# Replacements in a minibinder against a DUF1919 domain protein

The binder covered an exposed β-strand and a neighbouring, largely hydrophobic helical surface on a bacterial DUF1919 domain-containing protein. The 68-residue design paired its first strand with the target strand and laid its first helix alongside. Structures were modelled, and every verdict on binding came from a predicted score for the interface, not from measurement.

Target sequence: MLGKVKVILQERINRKNRSKLTNLSPSLVCSNCTGGFLYHWLGLRFYSPFINLYMTNEDFLTALENWDLFIHSEIKEVKNSGFDYPVGEGLLGVKIHFVHYKAFADSLAKWKERCERLNADNMAVMLTNWGVMSLC

Starting binder: RRIILFIILDEGGAFIYARNADETEPVQIYANPKPFKDEDDYLNQTLRVLILALEFEDLEEAKRLANQ

Backbone model:
Amino acid sequence: MLGKVKVILQERINRKNRSKLTNLSPSLVCSNCTGGFLYHWLGLRFYSPFINLYMTNEDFLTALENWDLFIHSEIKEVKNSGFDYPVGEGLLGVKIHFVHYKAFADSLAKWKERCERLNADNMAVMLTNWGVMSLC
Amino acid sequence: RRIILFIILDEGGAFIYARNADETEPVQIYANPKPFKDEDDYLNQTLRVLILALEFEDLEEAKRLANQ
Repeated sequence: MLGKVKVILQERINRKNRSKLTNLSPSLVCSNCTGGFLYHWLGLRFYSPFINLYMTNEDFLTALENWDLFIHSEIKEVKNSGFDYPVGEGLLGVKIHFVHYKAFADSLAKWKERCERLNADNMAVMLTNWGVMSLC
Repeated sequence: RRIILFIILDEGGAFIYARNADETEPVQIYANPKPFKDEDDYLNQTLRVLILALEFEDLEEAKRLANQ
């Protein structure tokens, strides 16, 4: 009962927020899964490769500081990472934790596809360090 | 867009920093220093902050809106 009421209220909130938005193609560059939730809640296409993954703050900042090189560089698989999800390694050794993928090949394919949709002149960089990230 | 926006979301609340693309030092243009109560509060506040940030077309407009 309460769960269904919460969903209905959230859907009303999402429609209200969506009606305020005139910028319909933002590239949300977010350090965790928050960006994917926001795209979903706004009913927008994914204009960013930062979907269903996370990076530590240190690695995310390194990627931002070297953005042009990072975003165009090859992402290679980290074998034997110790995690139950694929891990990629990019420029300067930054790690990309593909937490909602099972195979690295699938995560890399989505990363490349979504990089092609990146709007470099319409980015919103989101550094999120709020610790309850069960959303991933 | 002529500005670069950085949205900071942490245990201390939600903040927006901005700079012109040809500059190096961002300035804080929005602050809501109110801890998030739970995950739903975090996501909804983040969405509100994002919508606000996406309205900014230049740094001077962003500064005016932050001072309202």

Each variant carried replacements in the incumbent, the best binder so far, and only a superior variant was carried forward.

## D10→M/E39→Y/N44→Y

Binder D10 grazed target N129 and W130, E39 met target W130, L135 and S134, and N44 hydrogen-bonded to target Q10 beside W41. The variant was inferior by the score. M10 reached target residues 127–129, but Y39 lost the S134 hydrogen bond and Y44 found no steady partner. The missing polar contacts may have outweighed the added packing.

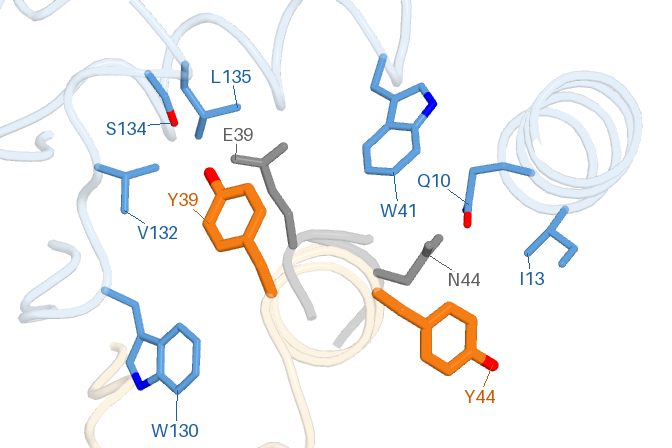
E39→Y and N44→Y near target Q10, W41, W130 and S134, with old side chains gray, new ones orange and target residues blue. These views use one predicted model apiece and draw its polar contacts as dashes; only those that persist from model to model count as bonds in the text.

## D10→S/Y42→M

Binder D10 lay at the margin, whereas Y42 hydrogen-bonded to target T34 and T128 and leaned on W130. The modelled interaction got weaker. S10 stayed marginal and M42 kept only W130, so losing the tyrosine's ring and hydroxyl was a plausible cause.

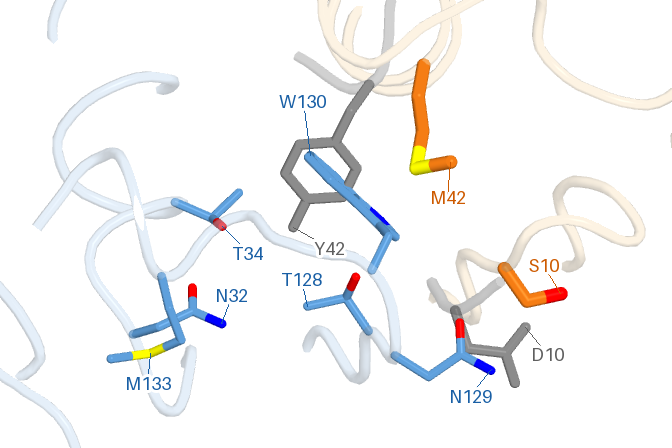
Y42→M and D10→S near target T34, T128, N129 and W130.

## F36→Y/D38→H/L47→H

In the binder's loop, F36 rested on target W130 and D38 brushed it, while helix residue L47 sat among target N17, L38, W41 and L42. By the score, this variant was far inferior. It could not be placed reliably, so no contacts explained the loss.

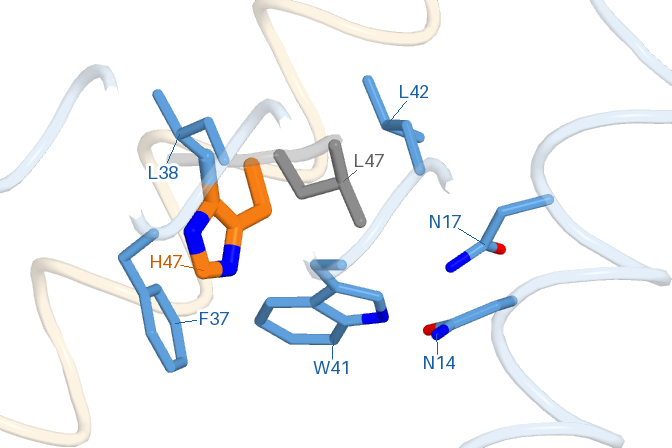
L47→H among target N17, L38, W41 and L42.

## D38→L/L43→K

Binder D38 skimmed target W130, and L43 nestled against target F37, W41 and L135. A weaker modelled interaction followed. L38 made no lasting contact, and K43 bonded to target Q10 but left F37 and L135. A charged side chain probably suited that hydrophobic patch poorly.

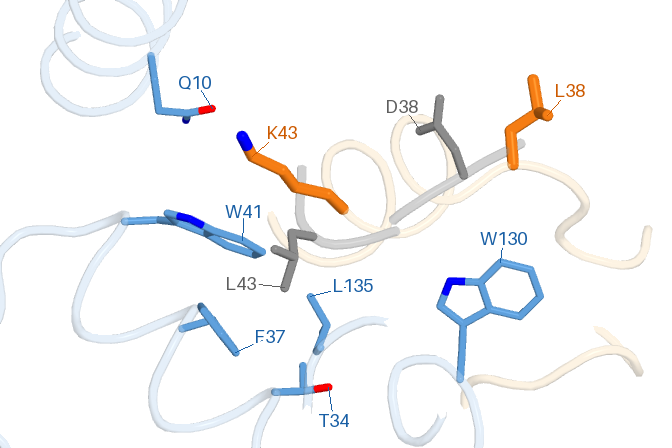
L43→K and D38→L near target Q10, F37, W41, W130 and L135.

## I7→V/I51→S

Binder I7 paired with the backbone of target V125 and L127 and covered M126, while I51 touched target N17. The modelled interaction got much weaker. No dependable arrangement emerged; both replacements removed nonpolar bulk, but their effects could not be separated.

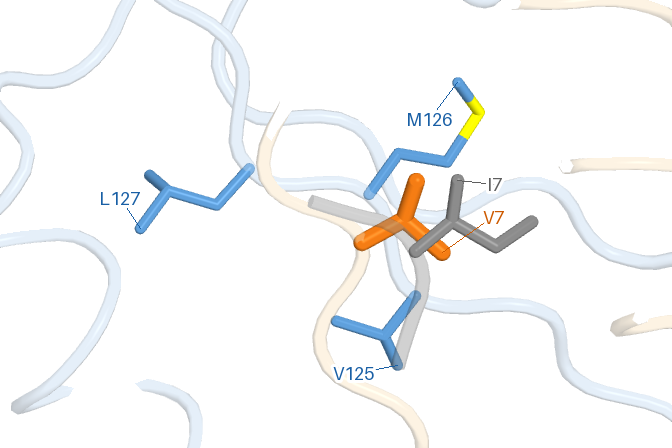
I7→V beside target V125, M126 and L127.

## F6→Y/N44→L

Binder F6 lay on target V125, and N44 engaged target Q10 and W41. The result was inferior by the score. Y6 kept its neighbour, but L44 could not hydrogen-bond to Q10, which may have contributed.

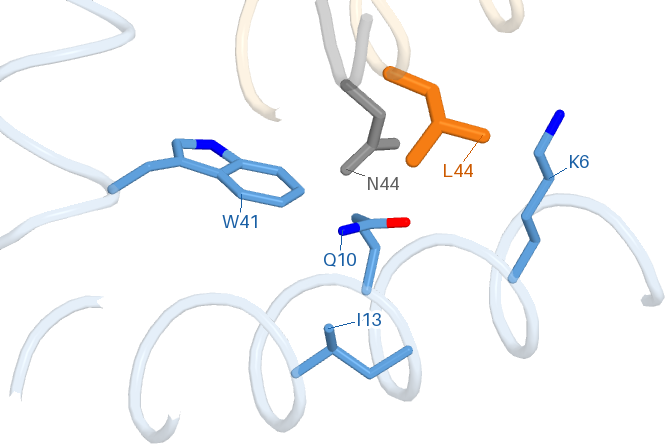
N44→L near target Q10 and W41.

## I8→E/L59→M

Binder I8 rested against target L127, while L59, in the second helix, had no steady target partner. This variant was superior by the score and became the incumbent. E8 only grazed L127, M59 stayed off the interface, and binder L50 lost target L38. The contacts did not explain the gain.

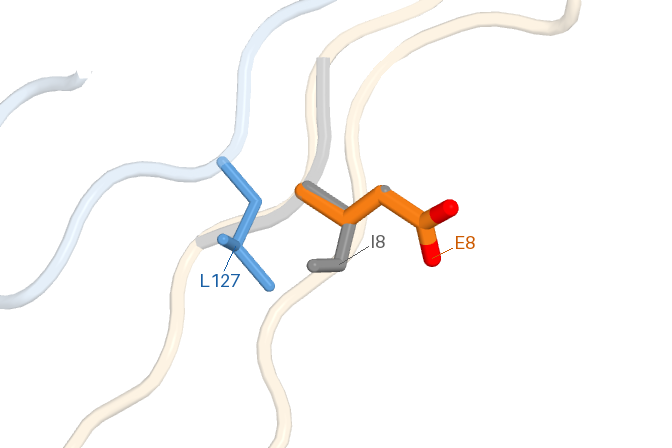
I8→E beside target L127.

## L9→V/L43→Q

Binder L9 paired with target L127 and N129 and covered T128, while L43 occupied the target's F37, W41 and L135 patch. The modelled interaction became far weaker. V9 lost the N129 pairing and Q43 retained only W41, suggesting that both strand and helix had loosened.

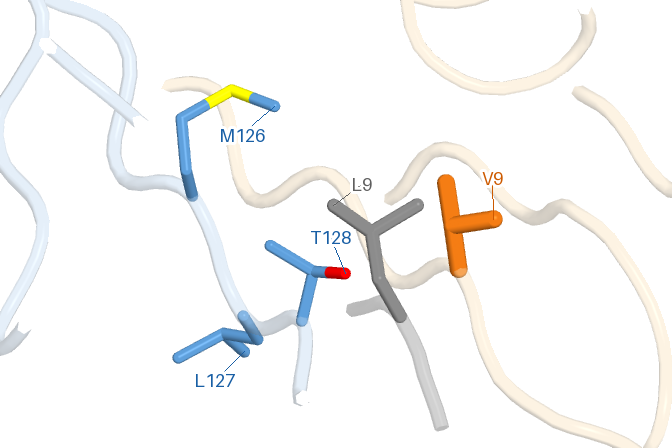
L9→V beside target M126, L127 and T128.

## D40→K/L47→K

Binder D40 formed a salt bridge with target K6, and L47 contacted target N17, L38, W41 and L42. The score was essentially unchanged, and the incumbent stayed. The bridge vanished, while K47 lay against target F37 and W41, its aliphatic stem perhaps standing in for some of leucine's packing.

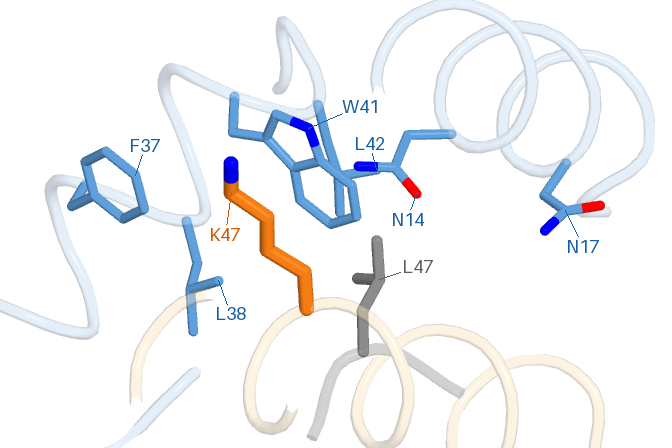
L47→K among target N17, F37, L38, W41 and L42.

## E8→F/L47→F/L50→E

Binder E8 brushed target L127, L47 sat by target L38 and L42, and L50 touched target L28. The combination proved far inferior by the score. Its placement was uncertain, so crowding by F47 or burial of the E50 charge remained conjecture.

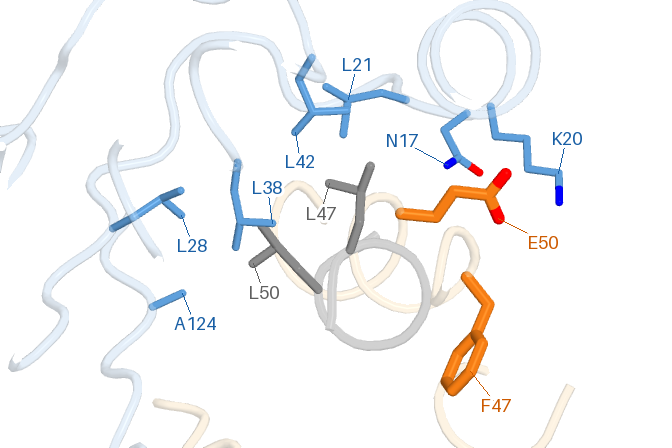
L47→F and L50→E, laid onto the earlier design's pose, near target L28, L38 and L42.

## L5→I/E8→Y

Binder L5 shared a backbone hydrogen bond with target V125, and E8 scarcely reached target L127. The modelled interaction got stronger, making this the incumbent. I5 kept the backbone bond, while Y8 lay against L127 and hydrogen-bonded to target N129. A ring with a polar tip plausibly suited that mixed surface, although neither replacement was tried alone.

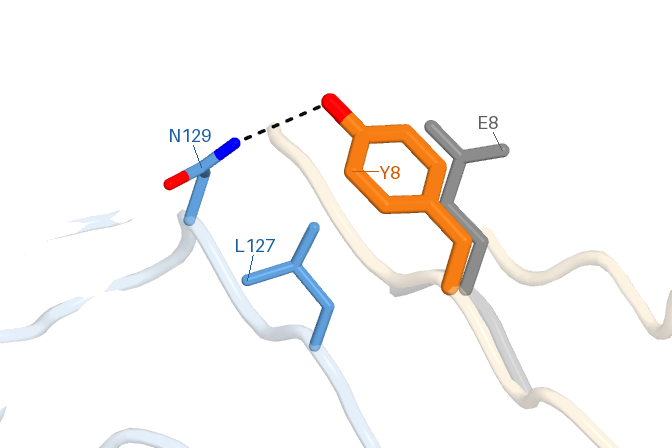
E8→Y beside target L127 and N129.

## I5→L/F6→I/L9→H

Binder I5 paired with target V125, F6 covered target V125 and L127, and L9 paired with target L127 and N129. Superior by the score, this variant took over as incumbent.

The binder strand had slid by two residues. L5 now paired with target V125 and L127, I7 took over the former role of L9, and H9 moved out to target N129 and W130. I6 only grazed target L127 and Y8 lost its hydrogen bond, but binder R1 and I3 gained backbone bonds to target M123, and R2 bonded to the backbone of target A120. The longer pairing probably explained the gain, which belonged to the three replacements jointly.

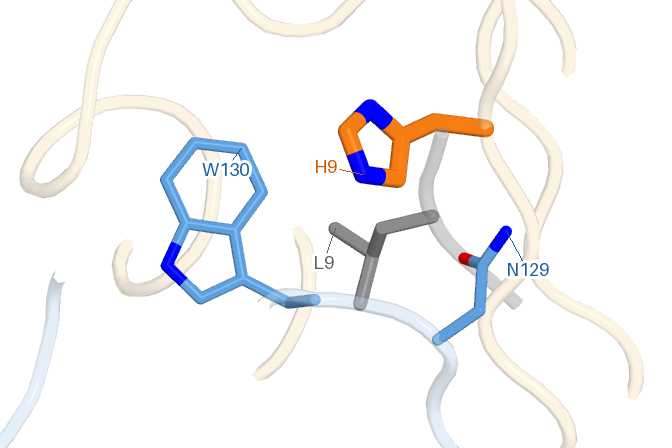
L9→H near target N129 and W130, with the old binder laid onto the new pose.

## I7→H/L54→E

Binder I7 covered target M126 and T128 and paired with L127 and N129, while L54 met target L21 and P26. The modelled interaction weakened sharply. H7 lost the N129 pairing, and E54 traded its nonpolar partners for target N23. Either site, or both, may have needed a hydrophobic side chain.

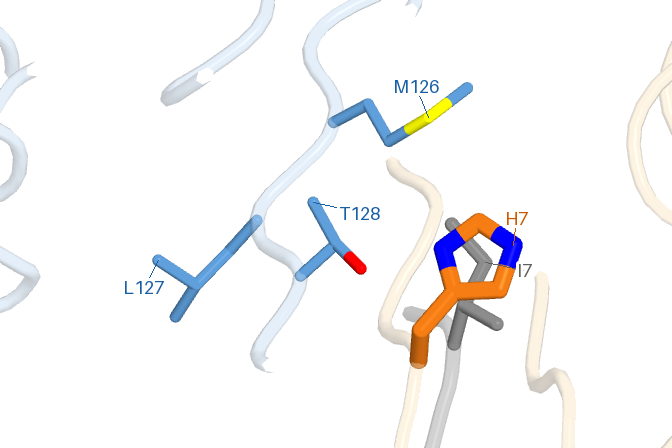
I7→H beside target M126, L127 and T128.

## H9→Q/Y42→M

Binder H9 contacted target N129 and W130, and Y42 bonded to target T34 and T128 beside W130 and L135. The variant scored about level with the incumbent, which was retained. Q9 preserved most of histidine's contacts, while M42 kept only W130. The tyrosine's hydrogen bonds therefore seemed dispensable here, unless Q9 compensated.

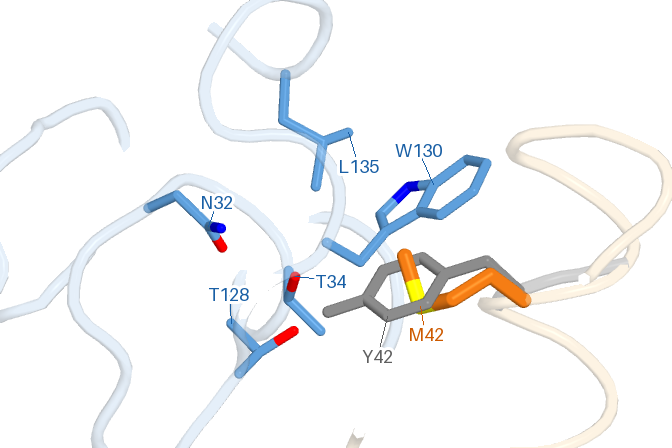
Y42→M near target T34, T128, W130 and L135.

## Y8→V/H9→L

Binder Y8 leaned on target N129, and H9 touched target N129 and W130. The score placed this variant far below the incumbent. L9 paired with target L127 and N129 again, and the bonds from binder R1 and R2 disappeared as the strand slipped back. Leucine at position 9 may have favored the shorter pairing, although V8 could have contributed.

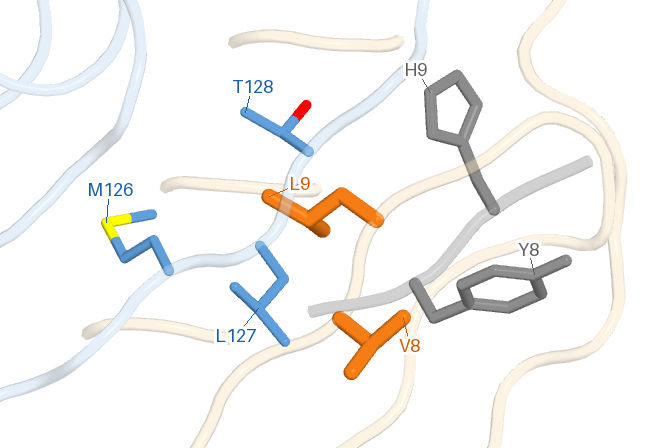
H9→L and Y8→V near target M126, L127 and T128, with the old binder laid onto the new pose.

## Y42→D/N44→L

Binder Y42 hydrogen-bonded to target T34 and T128, as N44 did to target Q10. The modelled interaction came out weaker. D42 touched only target W130, and L44 merely skimmed target Q10, N14 and W41. Lost hydrogen bonds and thinner packing were the likely cost.

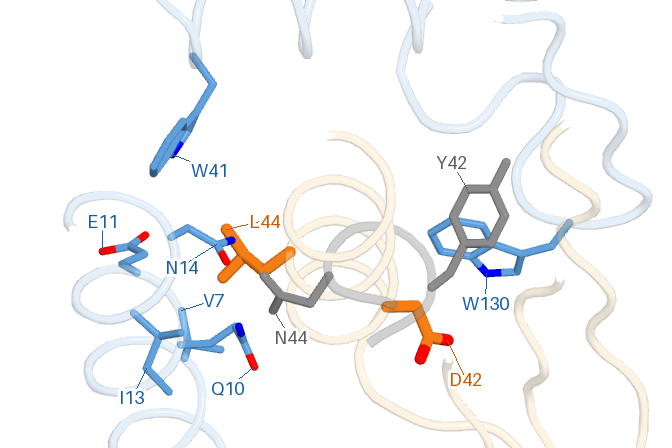
Y42→D and N44→L near target Q10, N14, W41 and W130.

## F6→I/I8→Y/L9→H/L59→M relative to the start

The best design overall came from I5→L/F6→I/L9→H. It was far superior to the start by the score, with a confidently predicted interface.

Final binder: RRIILIIYHDEGGAFIYARNADETEPVQIYANPKPFKDEDDYLNQTLRVLILALEFEDMEEAKRLANQ

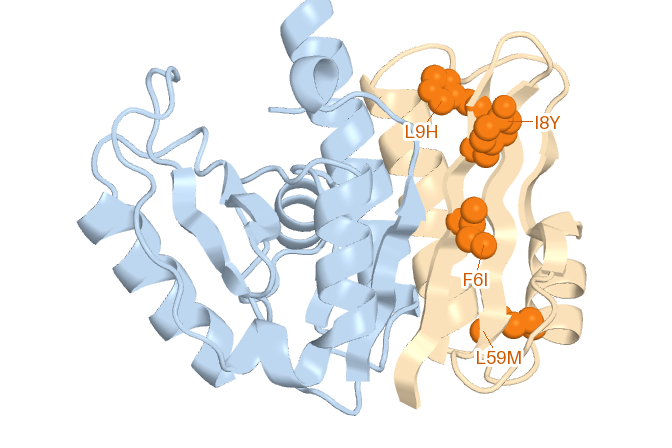
The final complex, with the target pale blue, the binder pale orange and side chains differing from the start as orange spheres.

## What the predictions favored

The predictions favored a long backbone pairing along target D121 to N129, with hydrophobic binder I3, L5 and I7 facing target A124, M126 and T128. A polar histidine or glutamine at binder position 9, next to Y8, accompanied that alignment.

On the binder helix, they favored aliphatic L43, L47, L50, I51 and L54 across the target surface running from F37 and W41 to L21 and P26. Binder Y42 and N44 supplied hydrogen bonds. Methionine at 42 and lysine at 47 were each tolerated in one combination, and the D40 salt bridge appeared optional.

The replacements to avoid, all judged in combinations, were leucine at binder position 9 once the strand had shifted, polar or charged residues at 7, 43, 50, 51 and 54, aspartate at 42, rings at 47, and leucine or tyrosine at 44.